User: My target, a DNA ligase from Streptococcus or possibly one domain of it, ends in a tryptophan. How does this antibody Fv meet that residue and its surroundings?
Target: MELKGKHVVITGSLRPLKRAEAITYLEDAGAIVQGFVSRKTAILIVGHKQLSLFEPEKQSQKLLAAEALKAQGQAITFVSESQFFDWLRTSHHW
Starting Fv: VH: QVQLVQSGAEVKKPGASVKVSCKASGYSTTLGFTNWMRQAPGQGLEWMGWIFHEIREATYADKFQGRVTFTLDTSISTAYMELSRLRSDDTAVYYCARRVPSKRMKKYWGQGTLVTVSS VL: DVVMTQSPLSLPVTLGQPASISCRSSQSLVNSNGNNKLHWYLQKPGQSPQLLIYLASNRASGVPDRFSGSGSGTDFTLKISRVEAEDVGVYYCMQHVTGSATFGQGTKLEIK

Model: That tryptophan, W94, lies between the antibody's chains, against H:N35, H:W47, H:K107 and CDR-L3. H: and L: mark the heavy and light chains, target residues have no prefix, and numbering is sequential along each chain. Nearby, H:F33 and H:W50 lean on R89 and H93, while H:E57 and H:R99 form salt bridges with R89 and D28 respectively. The heavy loops also cover the helix carrying E21 and Y25. All structures and outcomes here are computed rather than measured, and may be mistaken.

User: For the first trial, label H:E54Y+L:G99T as gain, loss or neutral for binding.

Model: Loss, and a large one, is predicted. In CDR-H2, H:E54 rests against L17 and hydrogen-bonds to Y25, while L:G99 in CDR-L3 makes a backbone hydrogen bond to H93. The variant has no reliable pose, so its contacts are unknown. Both replacements are bulkier, making crowding a possibility. The starting design remains the current lead.

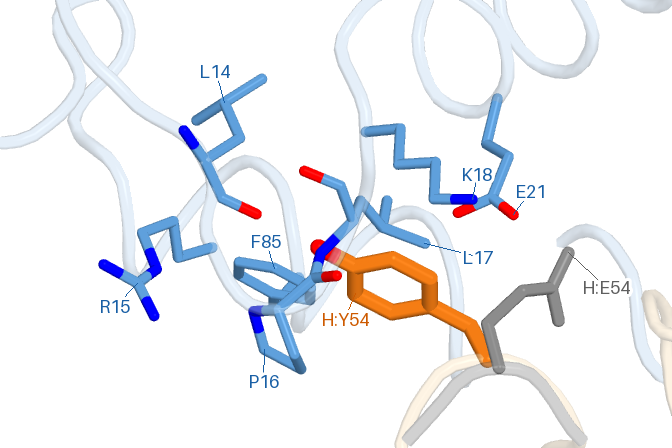
H:E54Y is overlaid on the earlier pose, with the old side chain gray, the new one orange, and target residues including P16, L17 and E21 blue. Only one of the repeated predictions is pictured each time, with dashes for its possible hydrogen bonds; the text goes by what most predictions agree on, which may be fewer bonds.

User: Would H:F52L+H:R99F be a gain or a loss?

Model: A large predicted loss. H:F52 in CDR-H2 sits against hydrophobic F85 and L88, and H:R99 in CDR-H3 pairs with D28 and hydrogen-bonds to H92. Leucine offers less surface, and phenylalanine cannot form a salt bridge. Either could matter, but the variant cannot be placed with confidence.

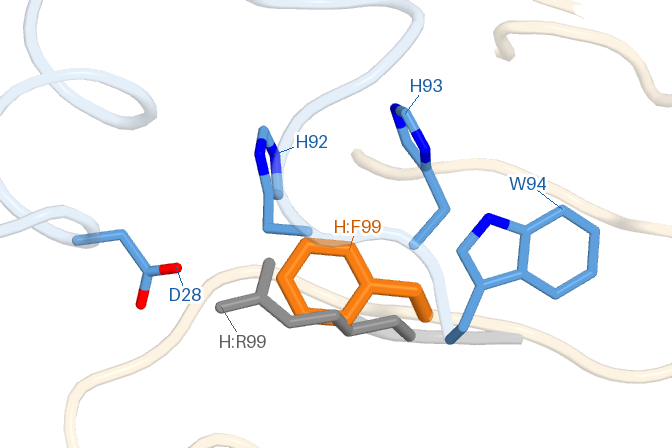
H:R99F is shown with target residues D28, H92, H93 and W94.

User: If H:F52R+H:I55Y were made, would binding suffer?

Model: Yes, predicted binding suffers badly. Arginine brings a charge to the position facing F85 and L88, and tyrosine enlarges the CDR-H2 side chain touching P16. Both plausibly fit this nonpolar patch poorly, though there is no dependable pose to confirm it.

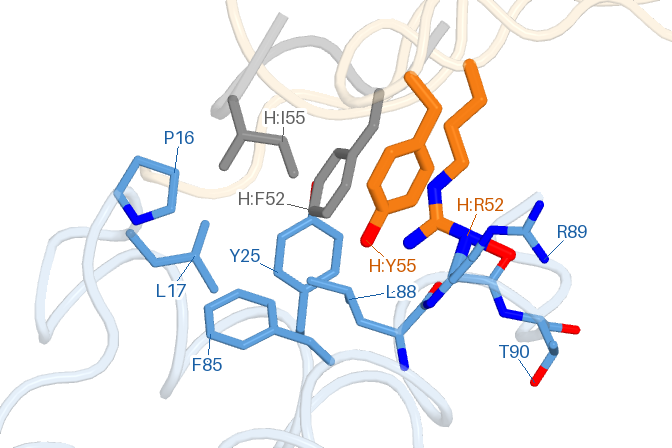
H:F52R+H:I55Y is shown with target residues including P16, F85 and L88.

User: Is H:F52P+L:N35E a gain, a loss or neutral?

Model: A predicted loss. Proline removes the aromatic ring from F85 and L88 and may distort the loop. L:N35 in CDR-L1 only grazes E2, where glutamate could introduce repulsion. The new pose is uncertain, and the effects cannot be separated.

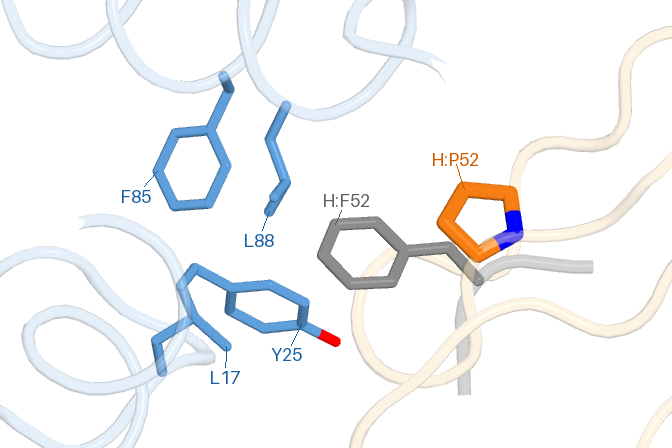
H:F52P is shown with target residues L17, Y25, F85 and L88.

User: Would H:E54T+L:G99T be a gain or a loss?

Model: A predicted gain, and it becomes the current lead. H:T54 keeps the L17 contact and the Y25 hydrogen bond without a negative charge. L:T99 gives up the backbone bond to H93 and brushes R89 and T90. Elsewhere, H:L31 reaches T24, while H:N35 and H:W47 leave W94. The first trial also contains L:G99T, so the contrast comes from H:54, where a compact side chain seems to fit much better than tyrosine.

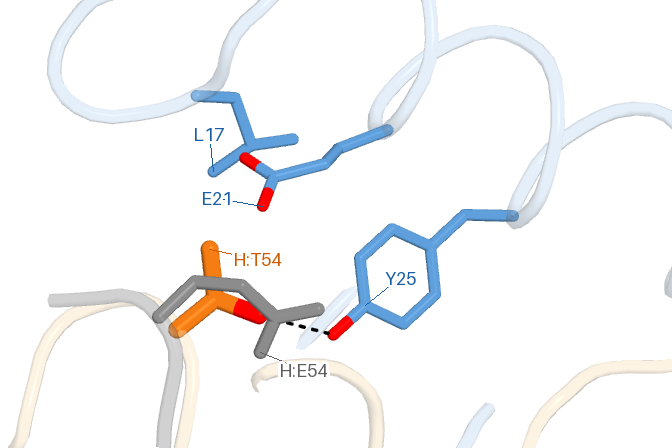
H:E54T is shown with target residues L17, E21 and Y25.

User: If L:T98G+L:S100T were added, would binding suffer?

Model: No, it is expected to hold steady. In CDR-L3, L:T98 skims T90 and H93, whereas glycine makes a backbone hydrogen bond to H93. L:S100 has no stable contact, and threonine only just reaches H93. These changes bring no clear benefit, so the current lead stands.

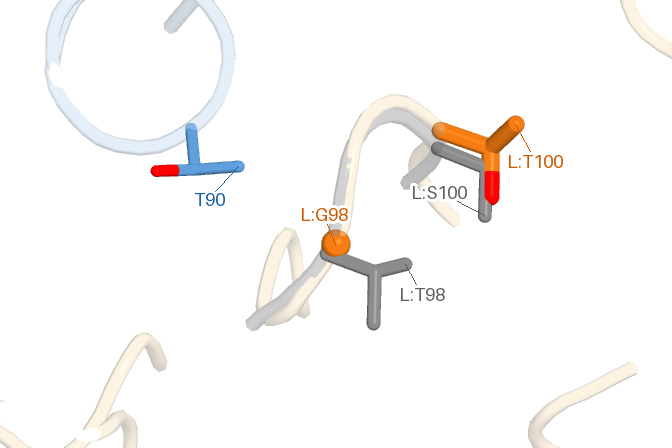
L:T98G+L:S100T is shown with target residue T90.

User: Label H:S102G+L:H96Y as gain, loss or neutral.

Model: Neutral, by prediction. The bond from H:102 in CDR-H3 to D28 uses the backbone, so glycine preserves it. Tyrosine at L:96 in CDR-L3 lies against H93 and W94 as histidine does. H:N35 and H:M37 pick up contact with W94, but the pair is not kept.

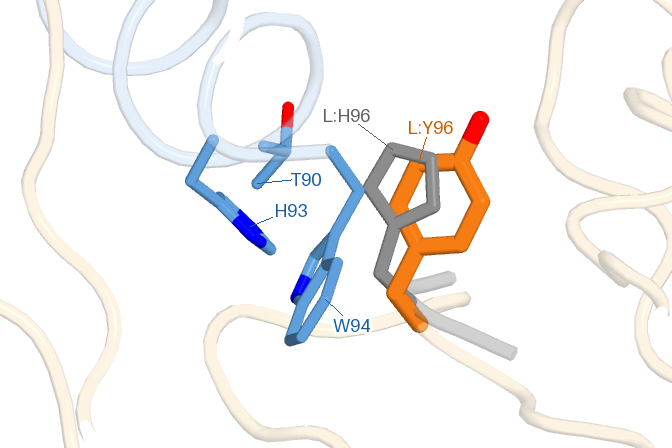
L:H96Y is shown with target residues T90, H93 and W94.

User: Would H:R99K+H:S102H be a gain or a loss?

Model: A computed loss. H:R99 forms a salt bridge with D28 and touches W94, whereas lysine merely grazes D28 and H93. H:H102 trades the backbone bond to D28 for contact with T24, and H:F33 and H:N35 lose their hold on H93. Weaker engagement of D28 and H93 is a likely cause.

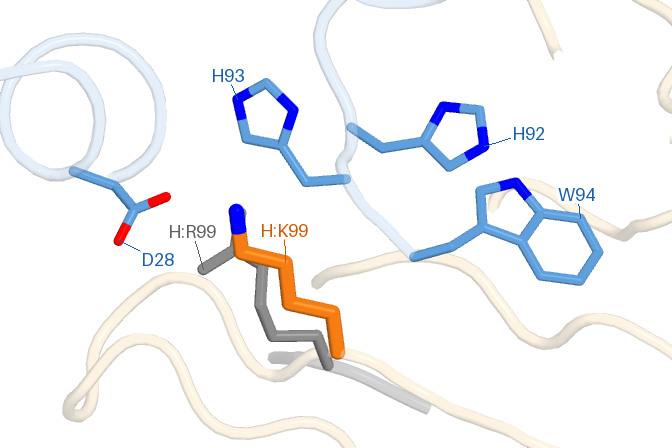
H:R99K is shown with target residues D28, H92, H93 and W94.

User: With H:L31Y+H:R99K, would binding suffer?

Model: Yes, it is predicted to suffer. Here lysine keeps both the D28 salt bridge and the W94 contact, so a broken bridge cannot be the explanation. H:L31 in CDR-H1 spans E21, T24 and Y25, but tyrosine misses T24. The H:T54 bond to Y25 disappears, and H:P101 leaves Y25 and D28, suggesting a poorer fit along that helix.

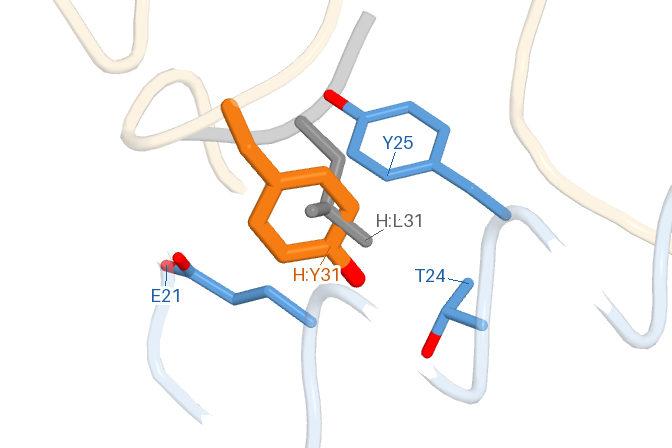
H:L31Y is shown with target residues E21, T24 and Y25.

User: How would you label H:L31W+L:N33Y: gain, loss or neutral?

Model: Loss, as modelled. Tryptophan retains leucine's helix contacts. In CDR-L1, L:N33 hydrogen-bonds to the backbone of M1 and E2, whereas tyrosine simply rests against M1 and W87. The H:T54 bond to Y25 also goes. Losing these polar contacts may be the cost, though neither mutation is tested alone.

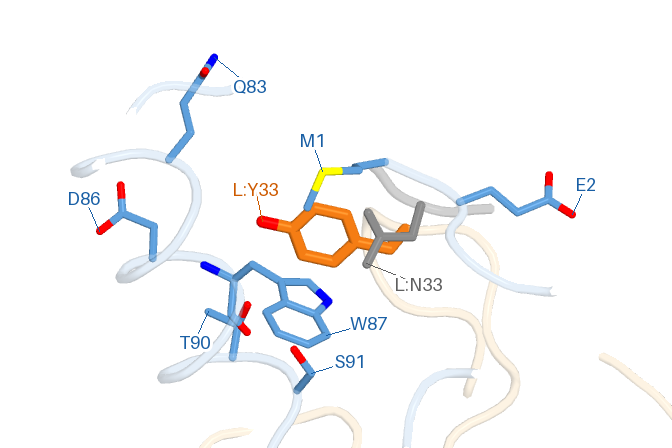
L:N33Y is shown with target residues including M1, E2 and W87.

User: Would L:T98G+L:A101V be a gain or a loss?

Model: A gain in predicted binding, making this the current lead. L:G98 again bonds to H93 through the backbone. L:A101 has no lasting contact, but the larger valine reaches W94, as do H:N35 and H:M37, although H:T54 loses its Y25 bond. Since L:T98G is neutral alongside L:S100T, a snugger hydrophobic pocket for W94 is the likelier explanation, with glycine possibly helping.

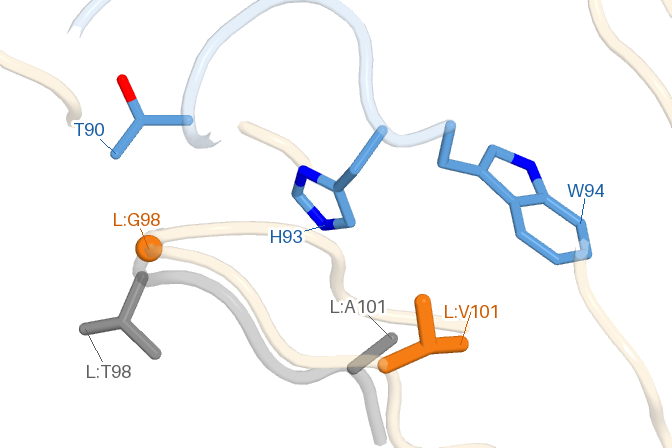
L:T98G+L:A101V is shown with target residues T90, H93 and W94.

User: If H:T54D+L:H96Y were made, would binding suffer?

Model: Yes, modelled binding weakens. H:T54 touches P16 and L17. Aspartate keeps L17 and hydrogen-bonds to Y25, but puts a negative charge near E21. L:Y96 stays against W94 and touches H93, yet the backbone bonds to H93 from L:96 and L:S100 vanish. Repulsion and those lost bonds could both contribute.

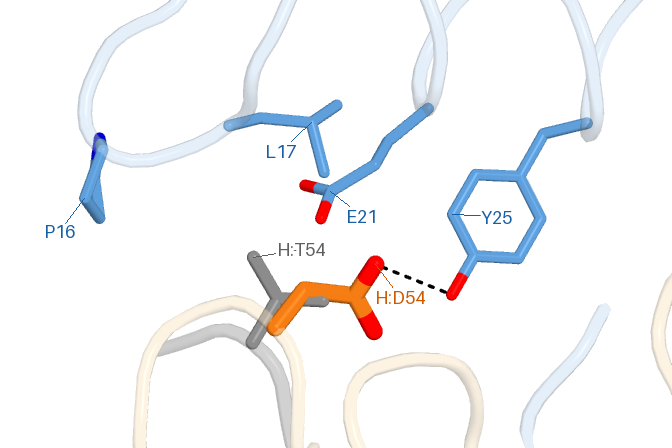
H:T54D is shown with target residues P16, L17, E21 and Y25.

User: Label H:S102G+L:S100T as gain, loss or neutral.

Model: Gain is the prediction, and both mutations join the current lead. H:G102 gives up the backbone bond to D28 and only skims T24 and D28, while L:T100 keeps serine's backbone bond to H93. Around them, H:P101 settles against D28 and H92, H:T54 regains its Y25 bond, and H:R99 loses its bond to H92. Glycine may let CDR-H3 reseat, but the contacts do not clearly explain the result. Each mutation appears earlier in a neutral pair, so context seems to matter.

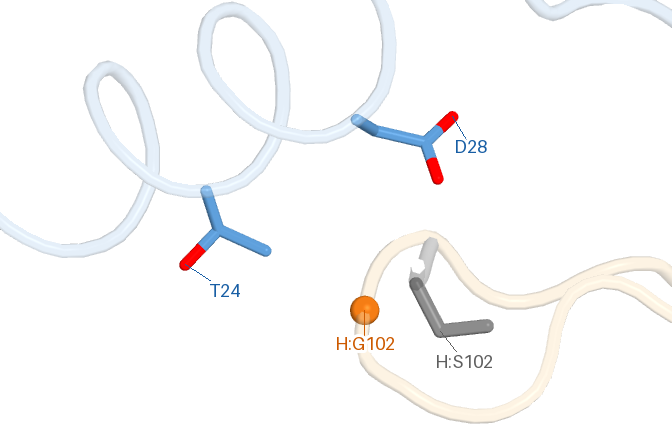
H:S102G is shown with target residues T24 and D28.

User: Would H:F33S+L:T100N be a gain or a loss?

Model: A large loss is predicted. The H:F33 ring in CDR-H1 lies across R89, H92 and H93. Serine hydrogen-bonds to the backbone of H92 and H93 but no longer reaches R89. L:N100 loses the backbone bond to H93, and H:P101 slips off H92. The new bonds apparently cannot replace a broad aromatic surface, although the light-chain mutation may share the blame.

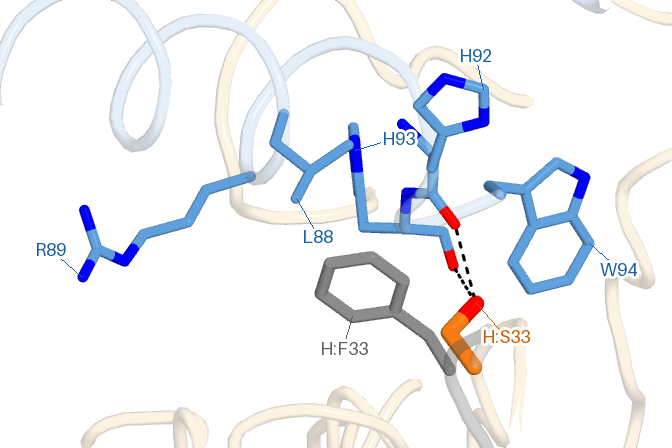
H:F33S is shown with target residues including R89, H92 and H93.

User: With H:V100F+L:H96Y, would binding suffer?

Model: No, predicted binding stays about level, and the pair is not kept. Neither valine nor phenylalanine at H:100 in CDR-H3 engages the target consistently. L:Y96 keeps W94 and adds H93, perhaps offsetting the contacts that H:P101 and H:M105 lose with D28.

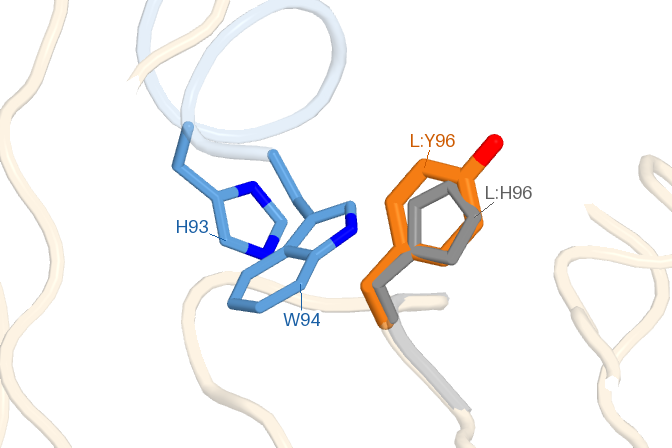
L:H96Y is shown with target residues H93 and W94.

User: Is H:L31F+L:N33K a gain, a loss or neutral?

Model: Neutral, as computed, so the current lead stands. Phenylalanine keeps E21 and Y25 but misses T24, and lysine touches E2 as asparagine does. The H:R99 salt bridge and the H:T54 bond to Y25 are lost, while H:F33 gains L88 and H:F52 gains F85. These changes may roughly cancel.

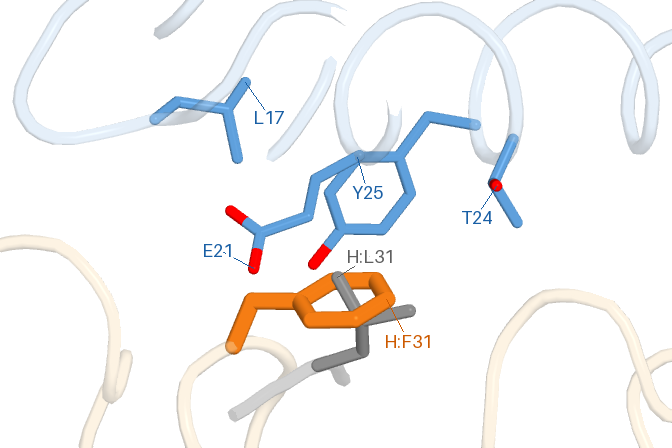
H:L31F is shown with target residues L17, E21, T24 and Y25.

User: Which design is best overall?

Model: The one carrying H:E54T+H:S102G+L:T98G+L:G99T+L:S100T+L:A101V. It is predicted to bind far better than the start, and its interface is modelled with confidence.
Final Fv: VH: QVQLVQSGAEVKKPGASVKVSCKASGYSTTLGFTNWMRQAPGQGLEWMGWIFHTIREATYADKFQGRVTFTLDTSISTAYMELSRLRSDDTAVYYCARRVPGKRMKKYWGQGTLVTVSS VL: DVVMTQSPLSLPVTLGQPASISCRSSQSLVNSNGNNKLHWYLQKPGQSPQLLIYLASNRASGVPDRFSGSGSGTDFTLKISRVEAEDVGVYYCMQHVGTTVTFGQGTKLEIK

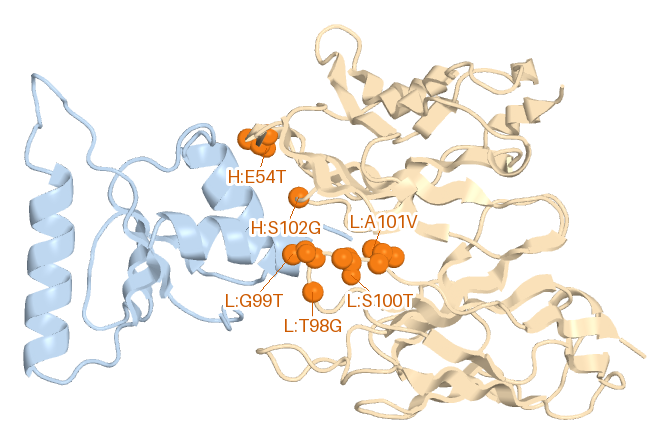
The whole final complex is shown with the target pale blue, the binder pale orange, and side chains that differ from the start as orange spheres.

User: What does this target want from a binder?

Model: The predictions favor enclosing W94 in a largely hydrophobic pocket between the chains, including L:V101, L:M94, L:H96, H:M37 and H:W109, with a hydrogen bond from L:Y41. Next door, H93 takes backbone-mediated hydrogen bonds from H:N35, L:G98 and L:T100. They also favor aromatic rings at H:33 and H:50 over R89 and H93, phenylalanine at H:52 against L88, and complementary charges, with H:E57 facing R89 and H:R99 facing D28. Along the Y25 helix, they prefer compact residues: leucine at H:31, uncharged threonine at H:54, proline at H:101 and, in this setting, glycine at H:102.

The predictions argue against tyrosine or aspartate at H:54, removing the rings of H:F33 or H:F52, and replacing H:R99, even with lysine. Aromatics at H:31 and tyrosine at L:96 show no predicted benefit. Because every trial pairs its mutations, these preferences for single positions remain inferences.